A nanobody against a helix-turn-helix domain protein from Desulfovibrionaceae

The starting design is a nanobody that lays all three of its CDR loops against a largely helical face of the target, a helix-turn-helix domain protein from Desulfovibrionaceae. Every structure and outcome described here is computed, not measured.

Target sequence: MEEKIIEGSDNVFADLGLPDPEERAYKADLIMVLESIIKRRGLTQVETARLCGTDQGTLSKVLRGRVGLVSTDRLLRWIGCLGGSVRITVDETPDHVPGPVSVCFLPACP

Starting design: QVQLQESGGGLVQPGGSLRLSCAASGTFYGVFEMGWYRQAPGKERELVASIASLSPPEYAESVEGRFTISRDNVKNTLYLQMNSLKPEDTAMYYCRDGLWESWGQGTQVTVSS

In silico complex, binder last:
């Protein structure tokens, strides 16, 4: 057996090279939260990149909507670096159907 | 997902002006990068102008000073004001949303005497 081992991932969309529209949507919502904090604090992108431990070029692309350049984990950490507090709440769906992931910015959460 | 519909193209004489519009529907956030691209016959599609929140607009060298990109987030509409048009600006013009990586169908701009 001489073939290389090909590892799959937990994301079927990534394995097929397809966009994951739900992931794009909640990443977009997280970036909107990040932008809101940046604006409220009057931060430049250079200052924001320093506070988040990233480079300004990467930050700029992410703020432009290049969600593939950033993981959800990094977005949560960046929000934390800028003084955002993140809480995750999970409700069970009826009959174990797959549930959505959604983001809200307090106090507008239902 | 977002759907994009361009309008405002047409036939114009050199030195004339046109304003292109791109109406967005669906899930639209209004802060992420959007842009105008163009494709002339036999050429590759090229970026003309882009706009994003927290950044100045960007323009291709060939159109700088003549074209102006803007966005109306109340109407969810992207604009391209094109002044001092030249025959070289003749192309199909496309609107693109960077978050969804979605394209409109295009609007034709033809500059000829």
């Amino acid at each position: 057996m001489e073939e290389k081992i090909i590892e799959g991932s937990d994301n079927v969309f990534a394995d097929l090279g397809l966009p994951d529209p739900e992931e794009r949507a909640y990443k977009a919502d997280l970036i909107m939260v990040l932008e809101s904090i940046i604006k409220r604090r009057g931060l430049t992108q250079v200052e924001t990149a320093r506070l988040c431990g990233t480079d300004q070029g990467t930050l700029s692309k992410v703020l432009r909507g290049r969600v593939g350049l950033v993981s959800t984990d990094r977005l949560l950490r960046w929000i934390g670096c800028l003084g955002g507090s993140v809480r995750i709440t999970v409700d069970e769906t009826p009959d174990h159907v797959p549930g959505p992931v959604s983001v809200c910015f307090l106090p507008a959460c239902p | 997902q977002v759907q994009l519909q361009e309008s405002g193209g047409g036939l114009v004489q050199p030195g004339g002006s046109l304003r292109l519009s791109c109406a967005a529907s669906g899930t639209f956030y209004g802060v992420f990068e959007m842009g105008w691209y163009r494709q002339a016959p036999g050429k590759e599609r090229e970026l003309v102008a882009s706009i994003a929140s927290l950044s100045p607009p960007e323009y291709a060298e060939s159109v700088e000073g003549r074209f102006t990109i803007s966005r109306d987030n109340v109407k969810n509409t992207l604009y391209l004001q094109m002044n001092s048009l030249k025959p070289e600006d003749t192309a199909m013009y496309y609107c693109r949303d960077g978050l969804w990586e979605s394209w409109g169908q295009g609007t034709q701009v033809t500059v000829s005497s």

Residues are numbered sequentially along each chain, without an antibody numbering scheme. In CDR1, the binder's Phe32 sits among target Ala28, Ile31, Met32, Arg64 and Gly65. Binder Glu33 and Glu58 form salt bridges with that arginine, and Glu33 also pairs with it backbone to backbone. Leu54 of CDR2 meets target Glu35, Lys39 and Leu63, while CDR3 gathers around target Arg24. Each design is built on and compared with the best so far, called the template, which at first is the starting design.

F32S is predicted to bind far more weakly. Serine cannot fill the space the phenylalanine ring occupies beside target Ala28, Ile31 and Met32, and the binder is left without a reliable placement. The ring probably serves as a hydrophobic anchor.

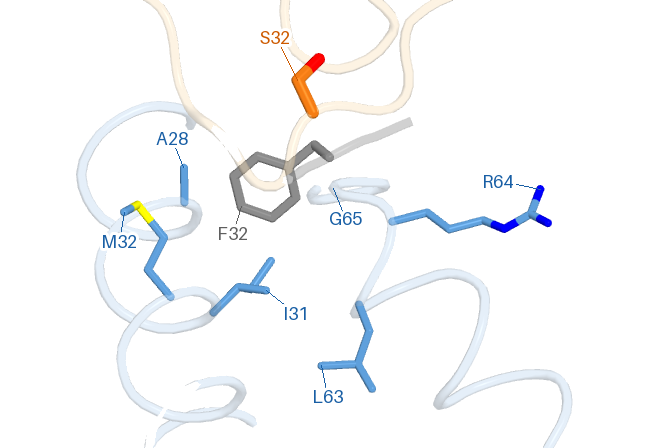
F32S among target Ala28, Ile31, Met32 and Arg64, with the old side chain gray, the new one orange and target residues blue. Throughout, dashed lines are the polar contacts of just the one model drawn; the text goes by what most predictions agree on, which may be fewer bonds.

F32W+A52E gives a large predicted loss. No dependable complex emerges, so any cause is inferred. Tryptophan may be too bulky for the Phe32 site, or glutamate may crowd the spot where binder Ala52 touches target Arg64, despite its complementary charge.

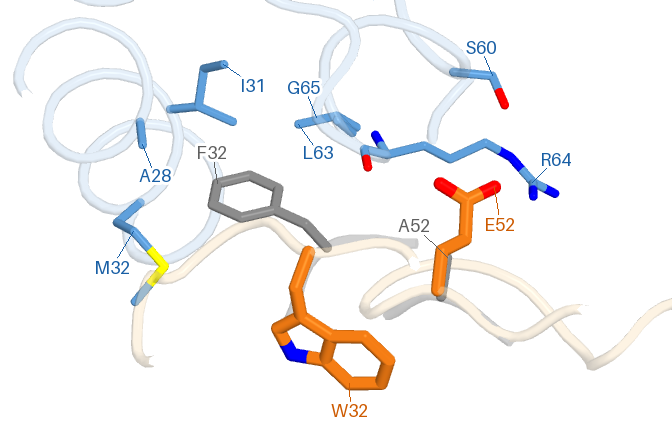
F32W+A52E laid onto the template's pose, near target Ile31, Met32 and Arg64.

F28Y+G98N is predicted to bind far more tightly and becomes the template. Binder Phe28 has no lasting contact, but Tyr28 lies against target Phe13, Ala25, Ala28, Asp29 and Met32 and hydrogen-bonds to Asp29. In CDR3, Gly98 only grazes target Gly65, whereas Asn98 hydrogen-bonds to the backbone of target Arg64. The binder shifts, bringing its Val2 to target Val12 and Leu16 and taking its Tyr29 off target Ala28 and Met32. Both the newly engaged ring and the added hydrogen bonds plausibly help, but their shares cannot be separated.

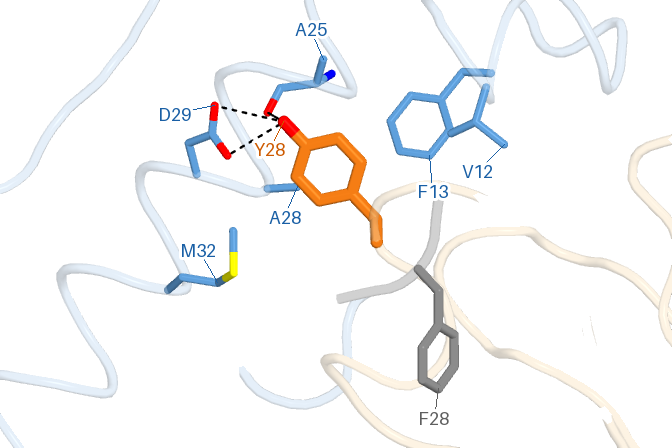
F28Y near target Phe13, Ala28, Asp29 and Met32, with the old binder laid onto the new pose.

F32D+S55W is expected to reduce affinity sharply, and its binding mode is uncertain. Aspartate would put a charge beside the nonpolar Ile31 and Met32 of the target, while tryptophan replaces a small CDR2 serine that hydrogen-bonds to target Arg64. Either could be responsible.

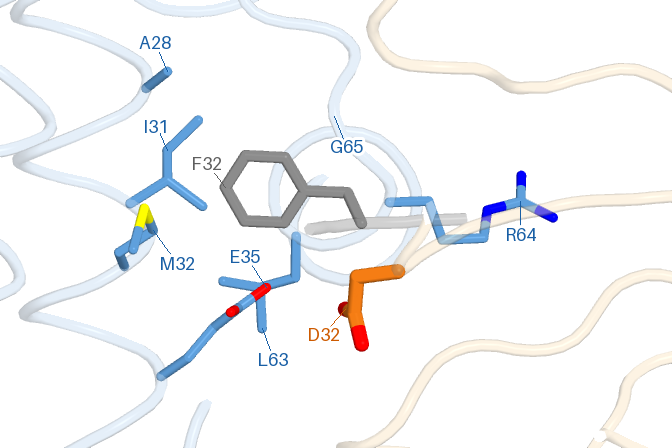
F32D beside target Ala28, Ile31, Met32 and Glu35.

L54I+S55H brings a large predicted loss. Binder Leu54 reaches target Glu35, Ile38 and Leu63, but isoleucine, which branches closer to the backbone, meets Leu63 and Arg64 instead. Binder His55 touches target Arg64 without the serine's hydrogen bond, and binder Val2 leaves target Val12 and Leu16. Shape may matter here as much as hydrophobicity.

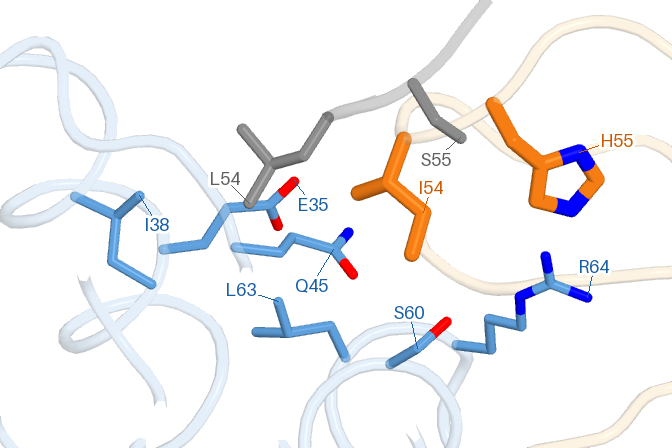
L54I+S55H with target Glu35, Ile38, Leu63 and Arg64.

S50V+W100L is expected to enhance affinity, and both mutations enter the template. In CDR3, Trp100 rests on target Val12 and Leu16, and Leu100 keeps these while adding Phe13, suggesting that the smaller side chain fits this nonpolar patch better. Position 50 of the binder goes from no stable contact to brushing target Arg64, so it may contribute too. Binder Tyr28 gains target Val12 but loses Ala25 and the hydrogen bond to Asp29, so that bond appears dispensable.

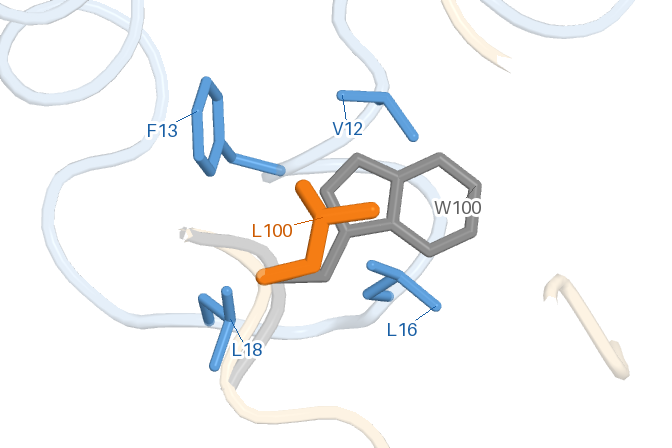
W100L beside target Val12, Phe13, Leu16 and Leu18.

V31A+N98T leaves predicted binding about the same, so the template stays. Binder Ala31 keeps the valine's contact with target Met32 but not Glu35. Binder Thr98 trades the hydrogen bond to the target's Arg64 backbone for contact with Gly65 and Arg66, and binder Ser53 gains a hydrogen bond to target Lys39. These changes may roughly cancel.

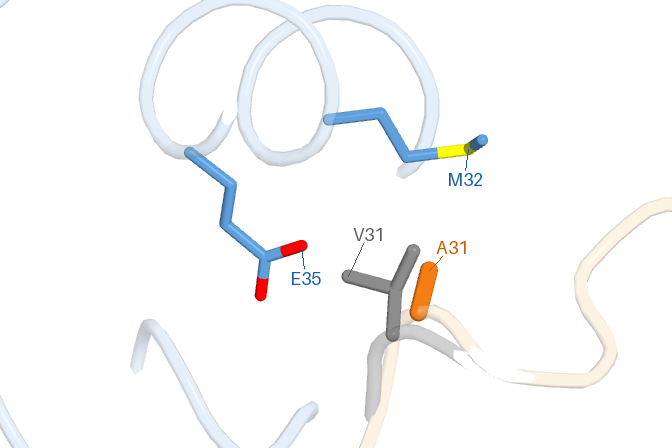
V31A next to target Met32 and Glu35.

L54M+L100W is predicted to bind much more weakly. Binder Met54 retains target Glu35 and Ile38 but loses the leucine's contacts with Lys39, Gln45 and Leu63, including a backbone hydrogen bond to Gln45. Restoring binder Trp100 gives up target Phe13. The fit seems to loosen at both ends of the interface.

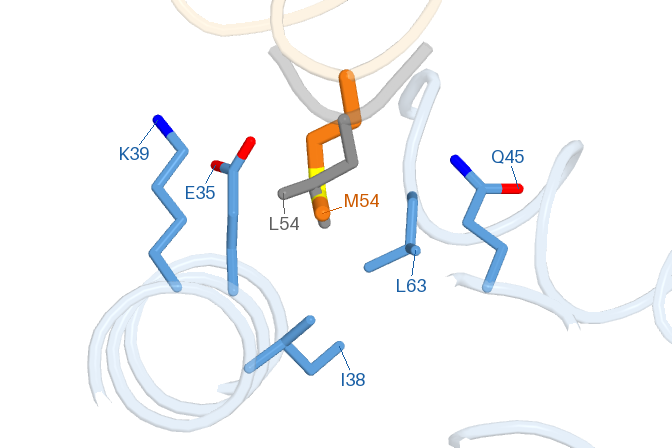
L54M among target Glu35, Ile38, Lys39, Gln45 and Leu63.

L54S+L100M gives a predicted loss. Binder Ser54 keeps target Leu63 and the backbone hydrogen bond to Gln45 but no longer reaches Glu35, Ile38 or Lys39, and binder Met100 misses target Phe13. The surviving hold on Gln45 and Leu63 may be why this loss is smaller than the previous one, though position 100 also differs.

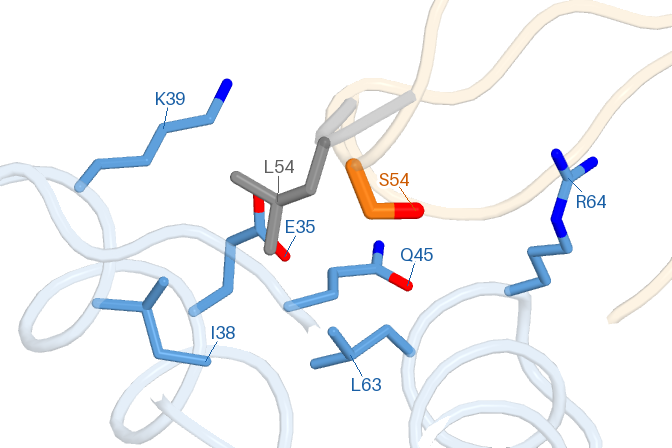
L54S with target Glu35, Ile38, Gln45 and Leu63.

N98Q+L100N is expected to reduce affinity greatly, and the binder cannot be placed with confidence. Glutamine may be too long to repeat the hydrogen bond from binder Asn98 to the target's Arg64 backbone. At position 100, a polar amide would be a poor partner for target Val12, Phe13 and Leu16.

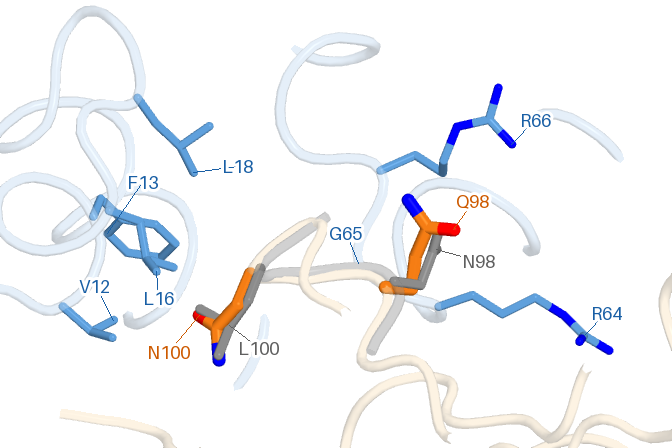
N98Q+L100N near target Val12, Phe13, Leu16 and Arg64.

F32K produces a large predicted loss, with no trustworthy model of the complex. Lysine has a long hydrocarbon stem, but it lacks a flat ring and would carry a charge toward target Ala28, Ile31 and Met32. Like F32S, this single mutation points directly to the importance of binder Phe32.

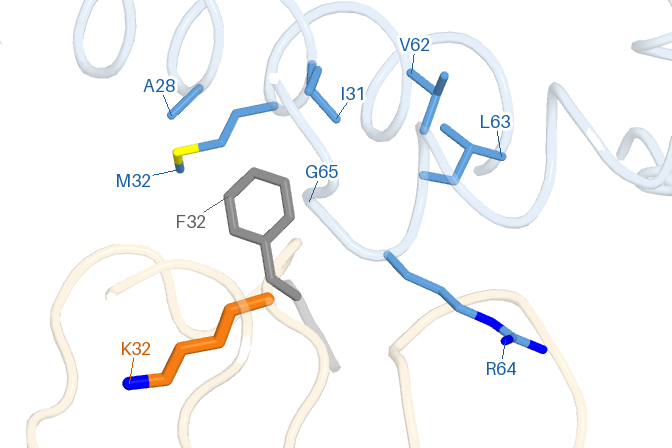
F32K among target Ala28, Ile31, Met32 and Arg64.

V31M+S55K is predicted to bind far more weakly and has no well-defined orientation. In the template, Ser55 hydrogen-bonds to target Gln45 and Arg64, and a lysine there might both break those bonds and repel the arginine. Methionine could also crowd the place of binder Val31 beside target Met32 and Glu35.

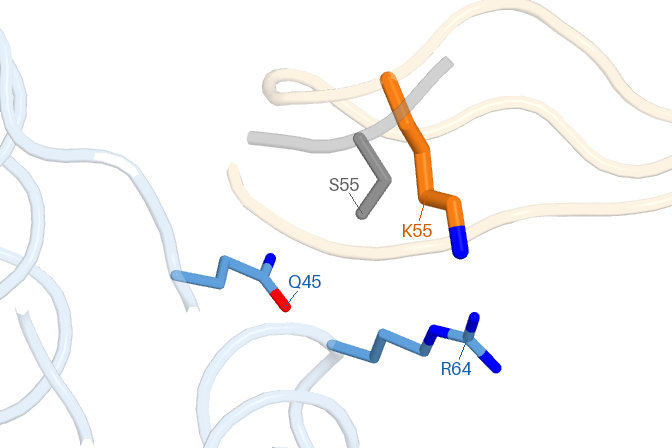
S55K next to target Gln45 and Arg64.

L99F+L100I results in a large predicted loss. Binder Phe99 keeps the leucine's contacts with target Phe13, Ala28 and Gly65 and adds Val67, while binder Ile100 loses target Leu16. The binder's Ser55 and Asn98 both lose their hydrogen bonds to target Arg64. The larger ring may be gaining its contact by displacing its neighbors.

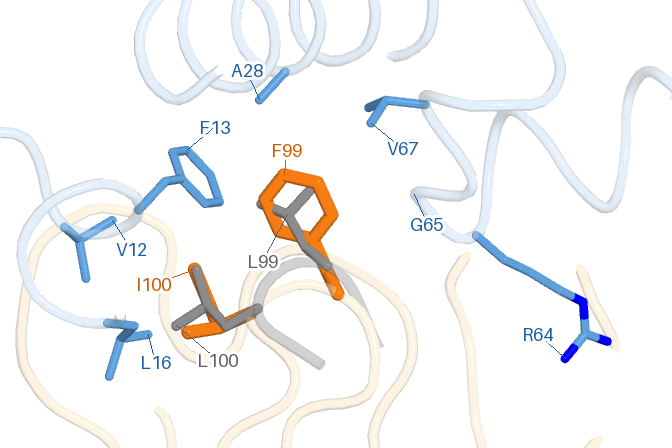
L99F+L100I with target Phe13, Leu16, Arg64 and Val67.

A52V+L99Y is expected to reduce affinity steeply. Both mutations enlarge binder side chains already in contact, Ala52 with target Arg64 and Leu99 with target Phe13, Ala28 and Gly65. Crowding is plausible, but the modelled complex is too uncertain to show it.

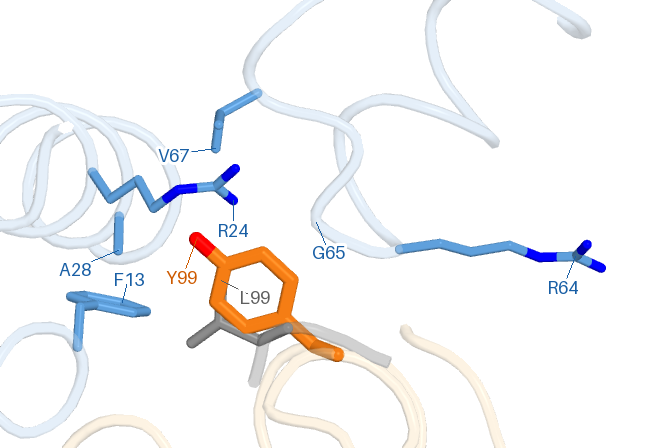
L99Y near target Phe13, Ala28, Gly65 and Val67.

V31H is predicted to bind more tightly and is carried into the template. Histidine keeps the valine's contacts with target Met32 and Glu35 and adds a hydrogen bond to Glu35. A ring that can donate a hydrogen bond probably suits this border between nonpolar and acidic surface. Nearby, binder Ser53 gains a hydrogen bond to target Lys39, while binder Ser55 loses its bond to target Gln45.

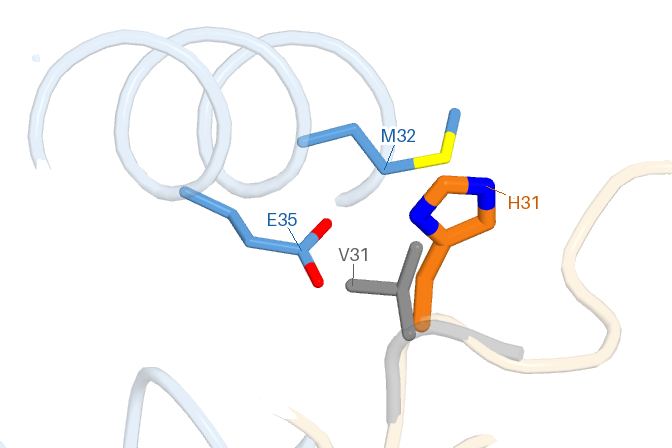
V31H beside target Met32 and Glu35.

S53A+L99Y gives a large predicted loss. Lacking a hydroxyl, binder Ala53 only skims target Glu35 and Lys39, where serine forms hydrogen bonds. Binder Tyr99 adds target Val67 and a hydrogen bond to the Arg24 backbone, yet binder Glu101 loses its salt bridge to that arginine and binder Asn98 its bond to target Arg64. As with Phe99, a ring here coincides with broken polar links nearby, though neither design isolates it.

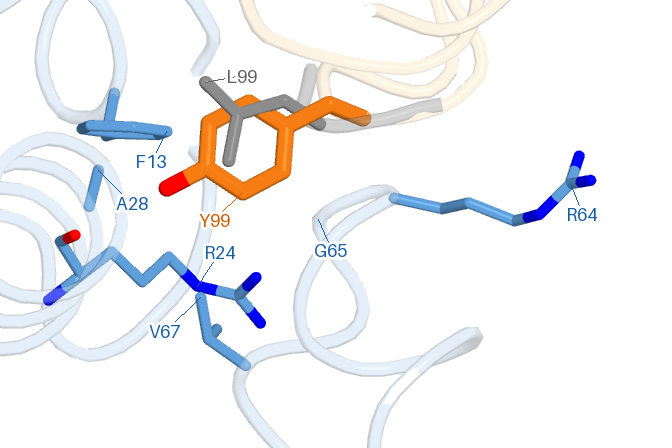
L99Y with target Phe13, Arg24, Arg64 and Val67.

Y28V+G30Y is predicted to bind much more weakly. Binder Tyr28 spans target Val12, Phe13, Ala28 and Met32, and valine holds none of them. Binder Gly30 lies at the edge of target Glu35, but its replacement finds no lasting partner. Binder Tyr29 picks up target Met32, apparently too little to compensate.

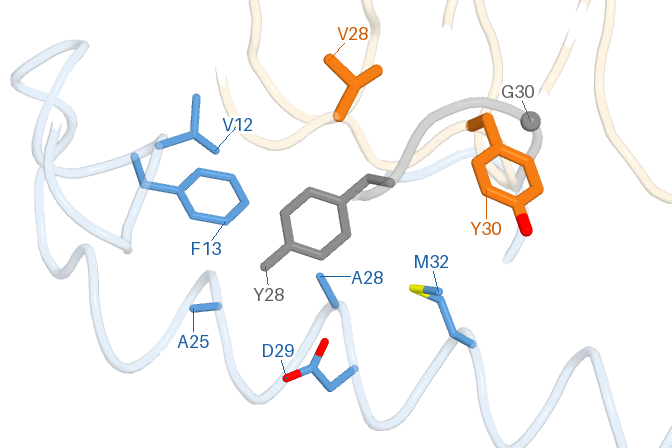
Y28V+G30Y near target Val12, Phe13, Ala28 and Met32.

L54A+L100D is expected to reduce affinity greatly and yields no convincing arrangement of the two proteins. Alanine is probably too short to cover target Ile38 and Leu63 as leucine does, and aspartate would set a charge against target Val12, Phe13 and Leu16.

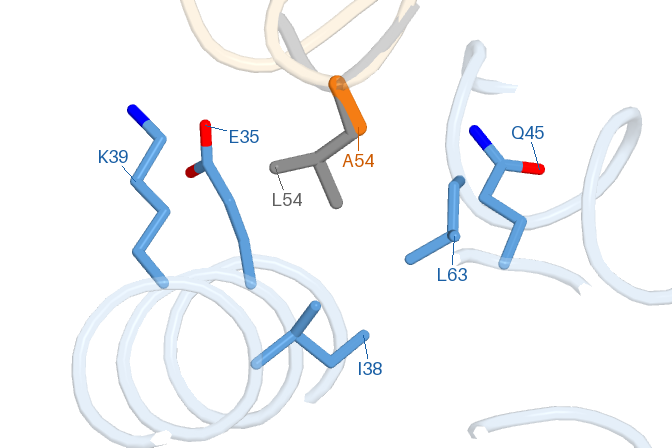
L54A laid onto the template's pose, near target Ile38, Gln45 and Leu63.

The best design overall carries F28Y+V31H+S50V+G98N+W100L. Its interface is modelled with confidence, and it is predicted to bind far more tightly than the starting design.

Final design: QVQLQESGGGLVQPGGSLRLSCAASGTYYGHFEMGWYRQAPGKERELVAVIASLSPPEYAESVEGRFTISRDNVKNTLYLQMNSLKPEDTAMYYCRDNLLESWGQGTQVTVSS

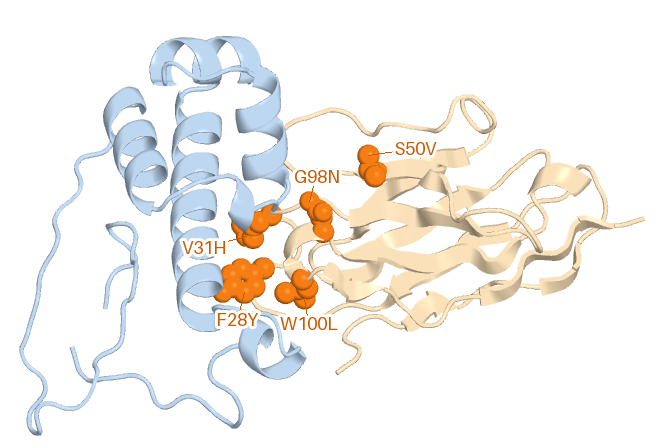
The final complex, with the target pale blue, the binder pale orange and side chains that differ from the start as orange spheres.

For this target, the predictions favor closely fitted nonpolar side chains on all three loops. Binder Phe32 belongs against target Ala28, Ile31 and Met32, with binder Tyr28 extending that cover to target Val12 and Phe13. Leucine is favored at binder position 54 by target Ile38 and Leu63, at 99 by target Phe13 and Ala28, and at 100 by target Val12, Phe13 and Leu16, although the evidence for the tyrosine and leucines comes from paired mutations.

Around these, the predictions favor polar partners for the target's charged residues. The binder's Glu33, Ser55, Glu58 and Asn98 engage target Arg64, its His31 and Ser53 hydrogen-bond to target Glu35, and its Glu101 pairs with target Arg24. The binder's glutamates are never varied, so their role rests on modelled contacts alone, while positions 31 and 98 allow some variation. The changes to avoid are those that accompany predicted losses: polar or charged residues at binder positions 32 and 100, smaller side chains at 28, 53 and 54, and extra bulk at 52, 55 and 99. Even isoleucine or methionine should not be assumed to stand in for a well-fitted leucine.